Mutating a nanobody against Dictyostelium PTEN

The target is the phosphatase tensin-type domain of PTEN (phosphatidylinositol 3,4,5-trisphosphate 3-phosphatase and dual-specificity protein phosphatase) from Dictyostelium discoideum.

Target sequence: RRYQKNGYDLDLAYITDNIVAMGFPSEKVEGVFRNPMKDVQRFLDQYHKDHFKVYNLCSERVYDHSKFYGRVGYYPFDDHNAPQFEMIDAFCRDVDAWMKEDSKNIAVIHCKAGKGRTGLMICCWLMYCGMWKNTEDSLRFYAALRTYNQKGVTIPSQIRYVGYFGRSIRES

Starting nanobody, numbered sequentially rather than by an antibody scheme: QLQLVESGGGLVQAGGSMRLSCAASGTFDILVMGWHRQAPGKQRELVAKIGDVFTVYDDSVKGRFTISRDNTKNTVYLQMNSLKVEDTAVYYCAAQLRLNLRKEYWGQGTQVTVSS

Structure prediction before any mutation:
């Protein structure tokens, strides 16, 4: 799904009122076809000024954190893989702390395509914060809000790790 | 042990408003509180739920109902505006603790009747 309103055409979707999934914000040639950095910056400054934190999950690409006023969490892992379990937990604690600082705060999560790796972390967050109890419900919810074809998190190891994390927080 | 006590139900005319309250006993670390309802002959369904950083509403009540939690997180409220006859149901408060999400705690319910 894309955000196509008010002159914007971004590879970006609201999963919840305060969780945003997007494709990589690029200054390079591919930014012309996905998410130009300047357009993402304008979008966030227009609608969420001073109330956004960006979470980069890409191991393969970085950008200067000043692009988002230093409000960038860096939790990298390789494409088509699952992260270390401790990284999922650290990500969730980071988002939780940020959200509790101000009720207007949002988290903007991306990897390269903004689907699989982004989906793994978002689904884990949705269970961590209590919005969804079950792994399958979290996965279906994400797929419905992020995609048209219901193919959000599809890599078997990524699906398994969402399940592992969900069990760990349900069983304390 | 966590106990949930609902209050505020009763009879109200269509178009009217009503506020439900649910008090949780003790000093438990409650992750999520919410309201469900069960109309006669129907299954219990989610109305709204609230966590530390989110709210969720069923589509049938969005824009009319507002869930809120007080500063201590031990009491949850449901403000119901623009009530319809189809909102008639027993309303149940529910809670989940951070330490054991498998266990759901339920109140005994409060009747809300909306007359035409």
């Amino acid at each position: 799904r894309r955000y196509q309103k008010n002159g914007y055409d971004l590879d970006l979707a609201y999963i919840t009122d305060n969780i945003v999934a997007m494709g990589f914000p690029s200054e390079k040639v591919e930014g012309v076809f996905r998410n130009p950095m300047k357009d993402v910056q304008r979008f966030l400054d227009q609608y969420h000024k001073d109330h956004f934190k960006v979470y980069n999950l890409c191991s393969e690409r970085v950008y200067d954190h000043s692009k988002f006023y230093g409000r960038v969490g860096y939790y990298p892992f390789d494409d088509h893989n699952a992260p270390q379990f401790e990284m999922i937990d650290a990500f969730c604690r980071d988002v939780d702390a940020w959200m509790k600082e101000d009720s207007k705060n949002i988290a903007v999560i991306h990897c390269k395509a903004g689907k699989g790796r982004t989906g793994l972390m978002i689904c884990c967050w949705l269970m961590y914060c209590g919005m969804w109890k079950n792994t399958e419900d979290s996965l279906r919810f994400y797929a419905a809000l992020r995609t048209y074809n219901q193919k959000g998190v599809t890599i078997p190891s990524q699906i398994r790790y969402v399940g592992y994390f969900g069990r760990s927080i349900r069983e304390s | 042990q966590l106990q949930l006590v609902e209050s505020g139900g009763g009879l109200v005319q269509a178009g009217g408003s009503m506020r439900l309250s649910c008090a949780a006993s003790g000093t438990f670390d409650i992750l999520v509180m919410g309201w469900h309802r069960q109309a006669p002959g129907k299954q219990r369904e989610l109305v709204a739920k609230i966590g530390d950083v989110f709210t969720v509403y069923d589509d049938s009540v969005k824009g009319r109902f507002t869930i809120s939690r007080d500063n201590t997180k031990n009491t949850v409220y449901l403000q119901m505006n623009s009530l319809k006859v189809e909102d008639t149901a027993v309303y149940y408060c529910a809670a989940q603790l951070r330490l054991n999400l498998r266990k759901e705690y339920w109140g005994q319910g409060t009747q809300v009747t909306v007359s035409s």

All structures and outcomes here are computed rather than measured, so real binding may differ.

1. Provided Leu31→Val/Val53→Thr is present, the binder's hold on the target is predicted to loosen. In the starting design, our first template, Leu31 in CDR1 rests on target Cys129 and Gly130, and Val53 in CDR2 on target Met99 and Trp125. The candidate has no reliable pose, but shortening one hydrophobic side chain and making the other polar plausibly weakens both patches.

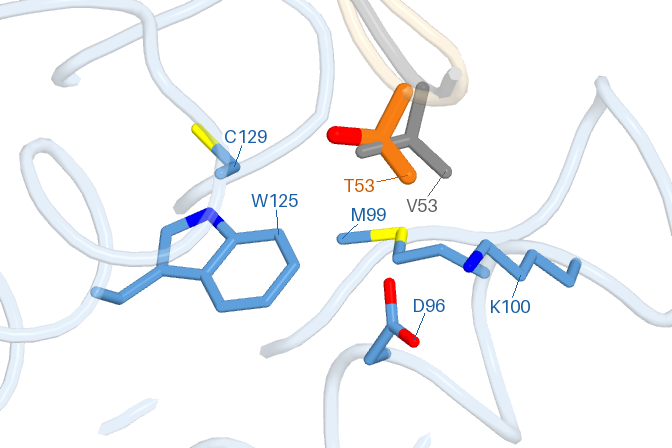
Val53→Thr, with the old side chain gray, the new one orange, and target residues including Met99 and Trp125 blue. Dashes in these pictures mark polar contacts in a single prediction; the text goes by what most predictions agree on, which may be fewer bonds.

2. If Lys49→Leu/Arg102→Leu is engineered in, the target is expected to find the binder a far looser partner. The template's Lys49 in CDR2 hydrogen-bonds to the backbone of target Met131, while Arg102 in CDR3 lies against target Arg170 and forms a salt bridge with Glu171. Leucine can make neither polar interaction, which may matter, though the new complex is too uncertain to read.

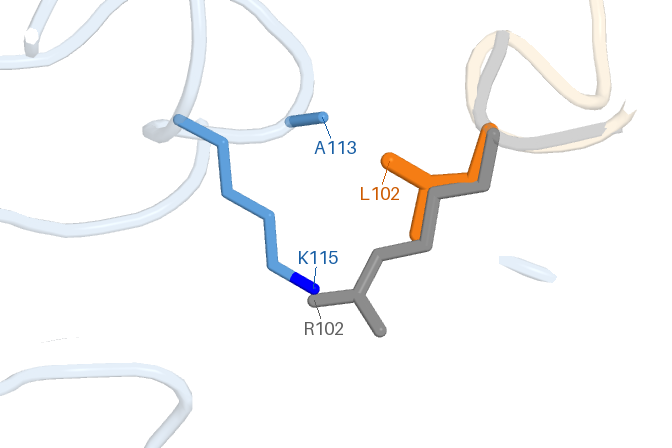
Arg102→Leu, with the old binder overlaid on the new pose and target Ala113 and Lys115 drawn.

3. The Val56→Trp/Asn100→Asp variant shows poorer predicted binding. In the template, Val56 in CDR2 sits against target Met131, and Asn100 in CDR3 only grazes target Arg170. Tryptophan may be too bulky here, but without a dependable pose the aspartate cannot be ruled out.

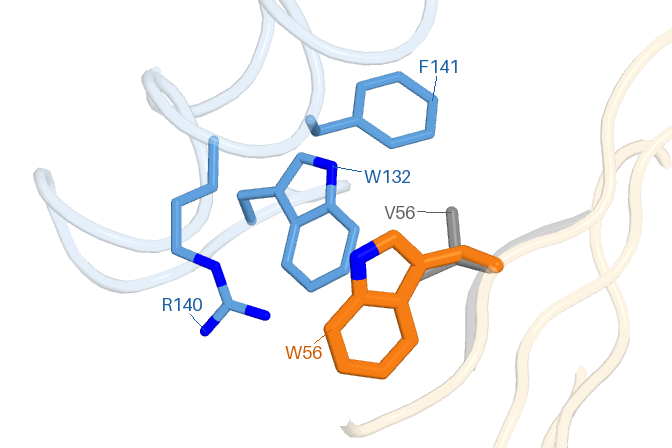
Val56→Trp, with the old binder overlaid on the new pose and target Trp132, Arg140 and Phe141 drawn.

4. Flagging Asp52→Arg/Val56→Ile: probably looser than the template, as modelled. Binder Asp52 in CDR2 forms a salt bridge with target Lys100, so arginine would bring like charges together. That seems more disruptive than an extra methyl group beside target Met131, although the candidate cannot be placed with confidence.

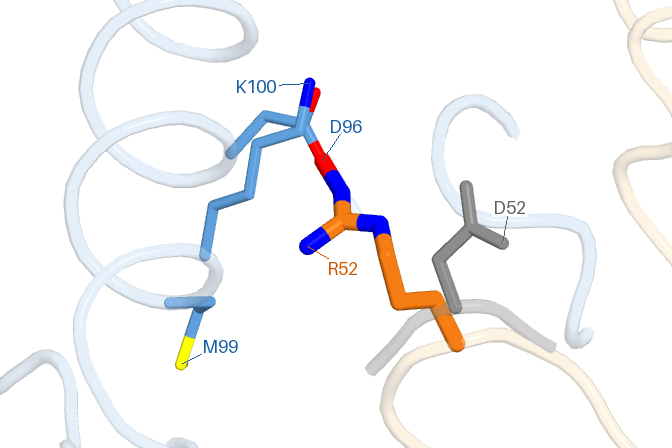
Asp52→Arg, shown with target Asp96, Met99 and Lys100.

5. With Phe54→Trp/Leu99→Ser present, the binder's hold is predicted to tighten slightly. Trp54 in CDR2 keeps phenylalanine's packing on target Cys129, Gly130 and Met131 and adds a hydrogen bond to the Cys129 backbone. Ser99 in CDR3, like the leucine, only skims the target, and binder Val53 gains contact with target Lys100. Either mutation could supply the small gain, and both enter the template.

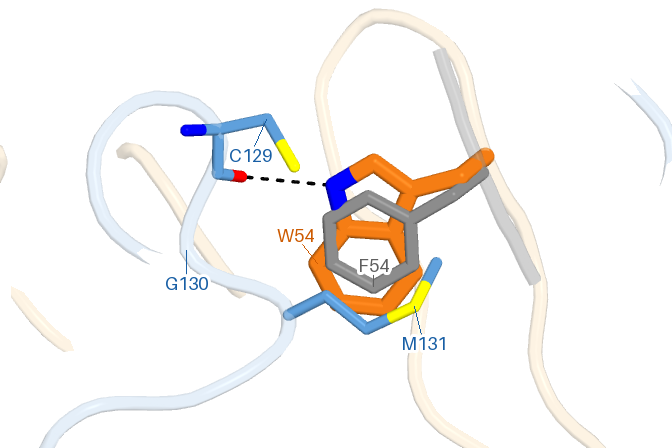
Phe54→Trp beside target Cys129, Gly130 and Met131.

6. If Glu104→Gln is introduced, the target is expected to find the binder a looser partner. This CDR3 residue trades its salt bridge with target Lys133 for a hydrogen bond. Binder Gln96 gains packing on that lysine and Leu101 on target Arg170, but apparently neither makes up for the lost charge pairing.

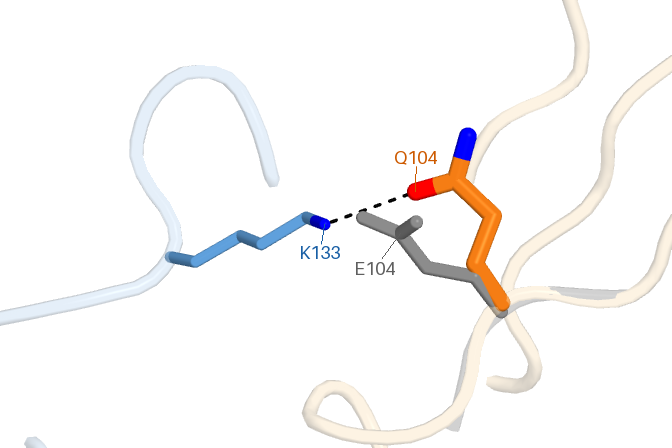
Glu104→Gln beside target Lys133.

7. The Ser99→Leu/Glu104→Tyr variant shows much poorer computed binding. No trustworthy pose emerges. The template's Ser99 merely brushes target Ile169, Arg170 and Ser172, so losing the charge opposite target Lys133 is the likelier cause, in line with the previous candidate.

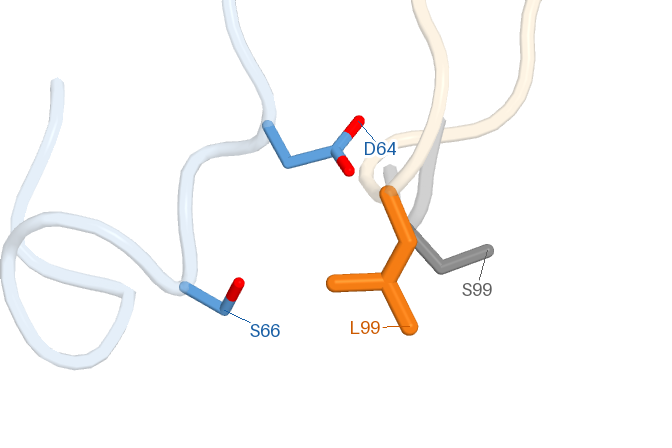
Ser99→Leu, with the old binder overlaid on the new pose and target Asp64 and Ser66 drawn.

8. Flagging Val53→Phe/Arg102→Gly: predicted to be far tighter than the template. Phe53 keeps the backbone hydrogen bond to target Asn18 and the packing on Met99, Lys100 and Trp125, and also reaches Asp96. Gly102 replaces side-chain packing on target Arg170 with a backbone-to-backbone hydrogen bond, and binder Leu101 settles on target Ile169, though binder Asp52 loses its salt bridge. The ring probably covers its helical patch better while glycine lets CDR3 lie closer. Both mutations carry forward.

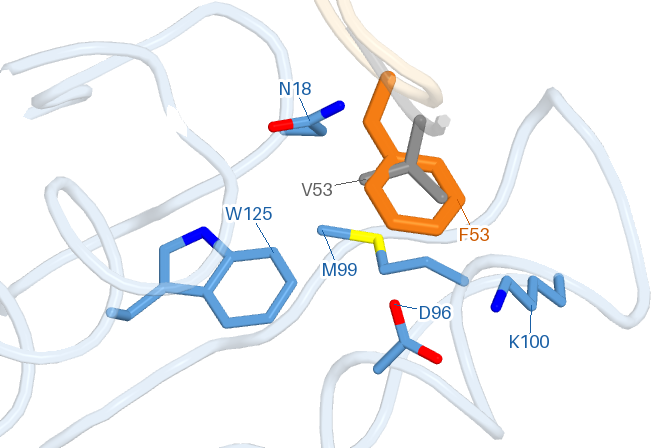
Val53→Phe among target Asn18, Asp96, Met99, Lys100 and Trp125.

9. Provided Val32→Thr/Ser99→Gln is present, the modelled hold loosens. Thr32 in CDR1 meets target Gly130 as valine does, and Gln99 turns a faint contact with target Ser172 into a hydrogen bond. Other contacts appear, including binder Asp52's salt bridge, but binder Lys49 loses its bond to the target Met131 backbone. That loss, or the cost of burying threonine's hydroxyl, may outweigh the gains.

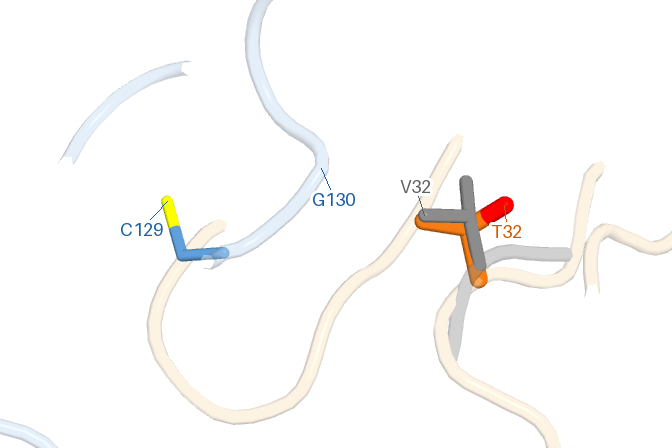
Val32→Thr beside target Cys129 and Gly130.

10. If Trp54→Phe is engineered in, the target is expected to find the binder a tighter partner. The hydrogen bond to target Cys129 goes, but packing on Cys129, Gly130 and Met131 remains. Binder Leu31 regains target Gly130, and Asp52 pairs with target Lys100 again. The smaller ring seems to let its neighbours seat better, so the template returns to Phe54.

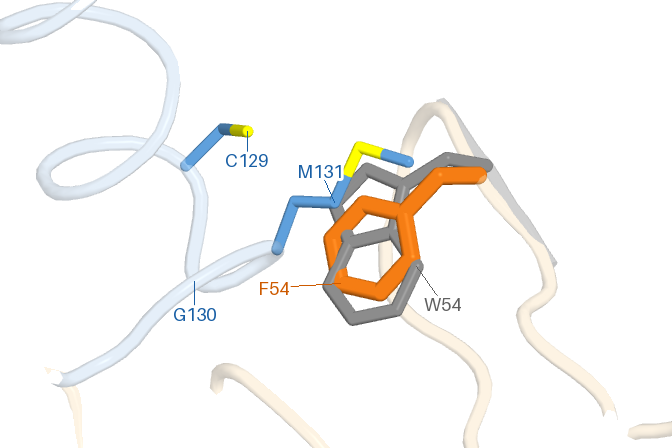
Trp54→Phe against target Cys129, Gly130 and Met131.

11. The Leu31→Met/Arg98→Trp variant shows far poorer predicted binding. In the template, Arg98 in CDR3 lies on target Tyr128 and hydrogen-bonds to its backbone, while Leu31 covers target Cys129 and Gly130. A rigid indole may be unable to match arginine's reach, but the pose is unresolved and either mutation could be responsible.

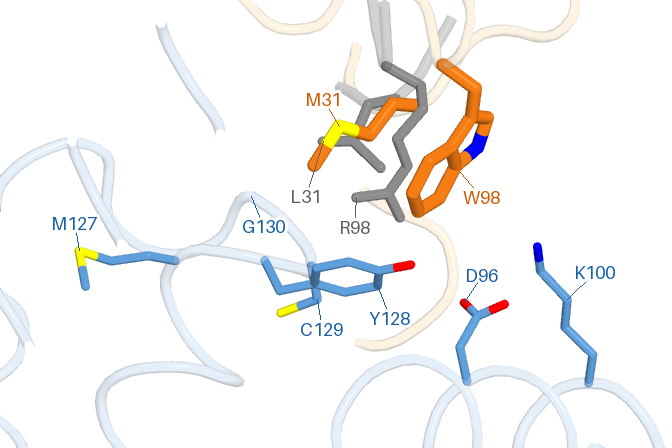
Leu31→Met/Arg98→Trp, with target residues including Tyr128, Cys129 and Gly130.

12. Flagging Phe53→Val/Asn100→Arg: computed to be far looser than the template. Val53 no longer reaches target Asp96, and Arg100, like the asparagine, hardly meets target Arg170. Binder Gly102 loses its backbone bond to Arg170, and Arg98 leaves target Tyr128 to sit near the like-charged target Lys100. Losing the ring, adding a positive charge, or both may unsettle CDR3.

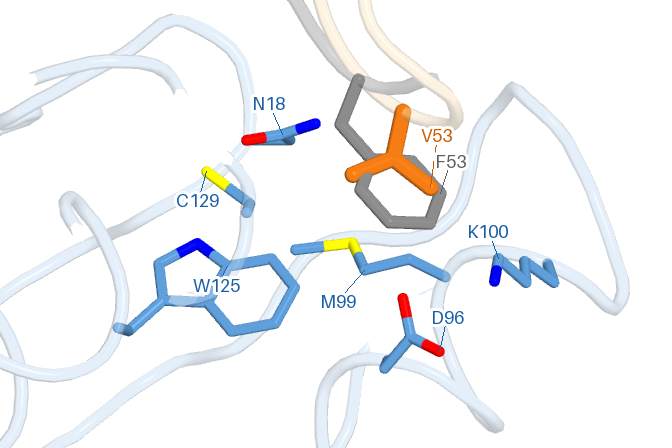
Phe53→Val, with target residues including Asp96, Lys100 and Trp125.

13. With Leu31→Phe/Phe53→Val present, the binder's hold is predicted to loosen greatly. Phe31 makes no consistent contact, whereas leucine covers target Cys129 and Gly130, and Val53 gives up target Asp96 and Lys100. The pose shifts, and despite some new contacts, binder Leu101 and Gly102 let go of target Ile169 and Arg170. A ring at position 31 apparently cannot stand in for one at 53.

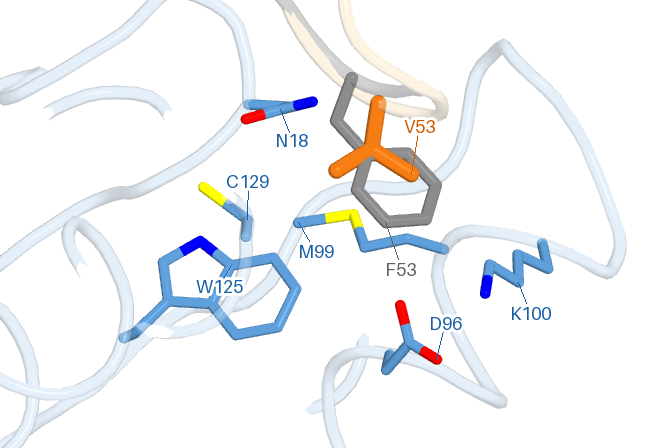
Phe53→Val, with target residues including Asn18, Met99 and Trp125.

14. If Val56→Ile/Gln96→Arg is introduced, the target is expected to find the binder a tighter partner. Ile56 stays on target Met131. In CDR3, where Gln96 scarcely reaches target Lys133, arginine lies against it and hydrogen-bonds to the target Gly130 backbone. Binder Gly102 adds a backbone bond to Lys133, while Asp52's salt bridge goes. Arginine's reach is a plausible explanation, though isoleucine may contribute, and both join the template.

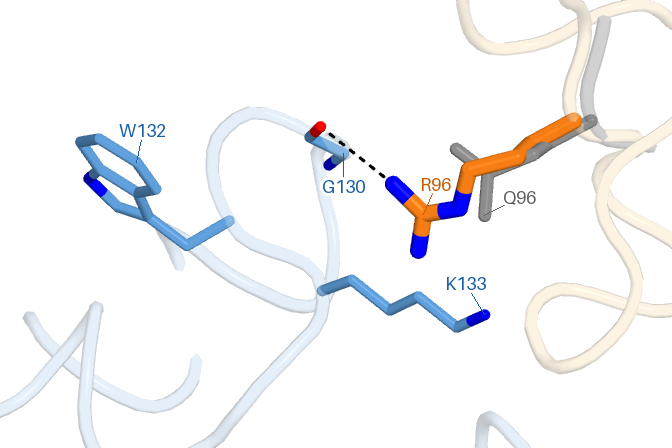
Gln96→Arg beside target Gly130, Trp132 and Lys133.

15. The Asn100→Leu variant shows poorer modelled binding. Both side chains sit at the fringe near target Arg170, but the backbone bond to that arginine passes from binder Gly102 to Leu101, which now also leans on it. This suggests that a residue making little contact can still matter through the shape of its loop.

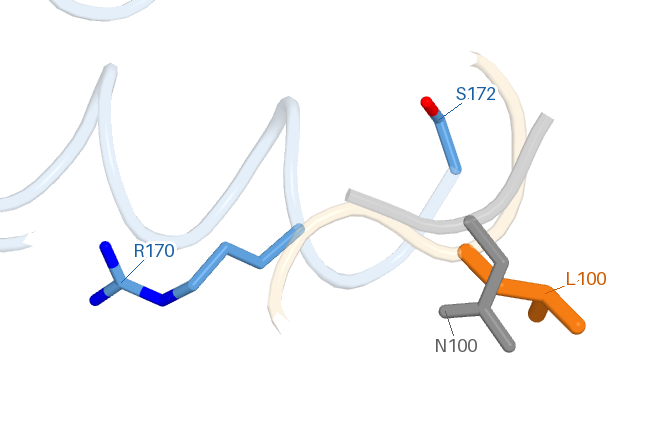
Asn100→Leu near target Arg170 and Ser172.

16. Flagging Asp52→Asn/Gly102→Arg: probably looser than the template, by prediction. Binder position 52 remains in marginal contact with target Lys100. Arg102 keeps glycine's backbone bonds to target Lys133 and Arg170, and both it and Leu101 gain packing on Arg170. Only binder Val32's contact with target Gly130 disappears, so the contacts do not readily explain the result.

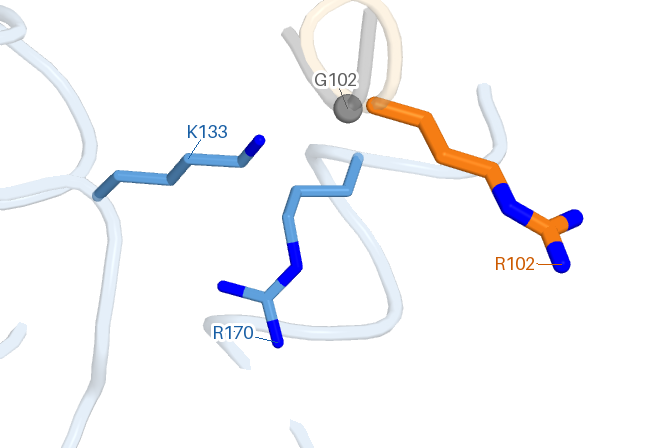
Gly102→Arg beside target Lys133 and Arg170.

17. Provided Leu31→Met/Phe53→Val is present, the binder's hold is expected to loosen sharply. Met31 keeps target Cys129 but loses Gly130, and Val53 falls short of target Asp96. Binder Asp52 recovers its salt bridge, yet CDR3 loses its packing on target Ile169 and its backbone bond to Arg170. That bond vanishes in every Phe53→Val candidate, hinting that the ring helps position the whole binder, though the mutation is never made alone.

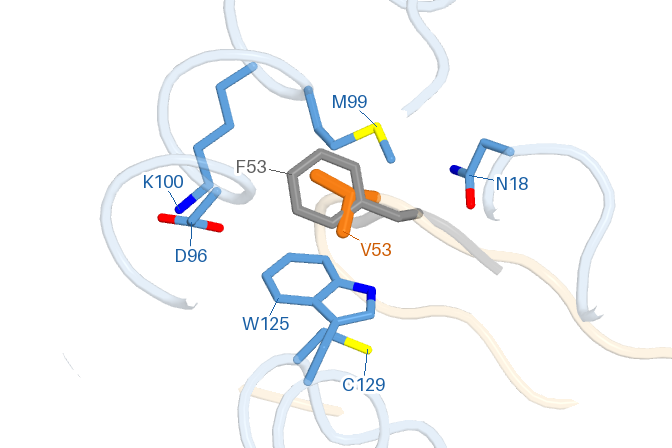
Phe53→Val, with target residues including Asp96, Met99 and Lys100.

18. If Phe53→Tyr is engineered in, the target is predicted to find the binder an essentially unchanged partner. Tyr53 keeps the backbone bond to target Asn18 and adds hydrogen bonds to the side chain and backbone of target Asp96. It loses packing on target Lys100, however, and binder Val32 slips off target Gly130. The gains and losses appear to cancel, and the template keeps Phe53.

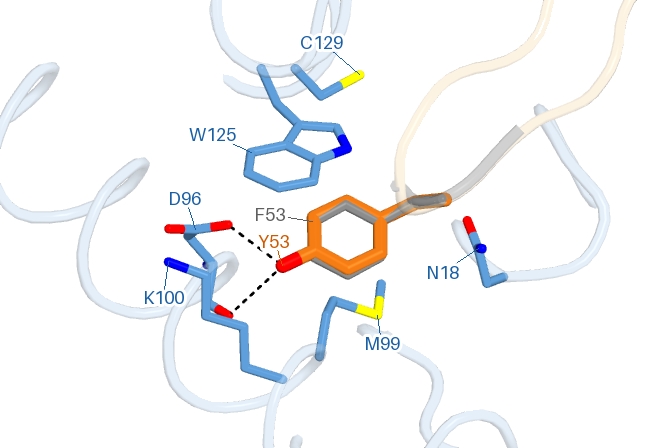
Phe53→Tyr, with target residues including Asn18, Asp96 and Trp125.

The best design overall is candidate 14, which carries Val53→Phe/Val56→Ile/Gln96→Arg/Leu99→Ser/Arg102→Gly. It is predicted to bind far better than the starting nanobody, with a confidently modelled interface.

Final sequence: QLQLVESGGGLVQAGGSMRLSCAASGTFDILVMGWHRQAPGKQRELVAKIGDFFTIYDDSVKGRFTISRDNTKNTVYLQMNSLKVEDTAVYYCAARLRSNLGKEYWGQGTQVTVSS

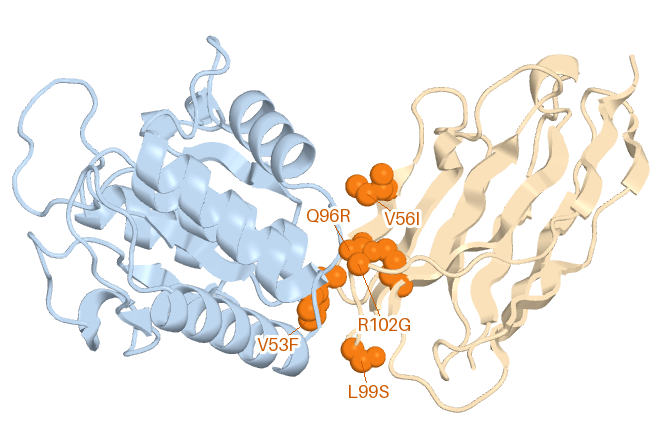
The final complex, with the target pale blue, the binder pale orange, and side chains that differ from the start as orange spheres.

For this target, the predictions favor an aromatic ring at binder position 53, either phenylalanine or tyrosine, against target Asp96, Met99 and Trp125. Along target Cys129 to Met131 they favor hydrophobic side chains of moderate size: Leu31, Val32, Phe54 and Ile56. Long basic side chains at binder positions 49, 96 and 98 reach the target backbone at Met131, Gly130 and Tyr128, respectively. CDR3 fares best with Asn100 retained, Leu101 on target Ile169, and Gly102 bonding through its backbone to target Lys133 and Arg170. Many of these preferences come from paired mutations, so individual contributions remain uncertain.

The predictions argue against shrinking binder position 53, putting tryptophan at 54 or leucine at 100, and neutralizing Glu104 where it pairs with target Lys133. More tentatively, they disfavor replacing Leu31 or Lys49, tryptophan at 56 or 98, and a positive charge at 52. An extra hydrogen bond is no guarantee of tighter predicted binding, so check what the rest of the interface gives up for it.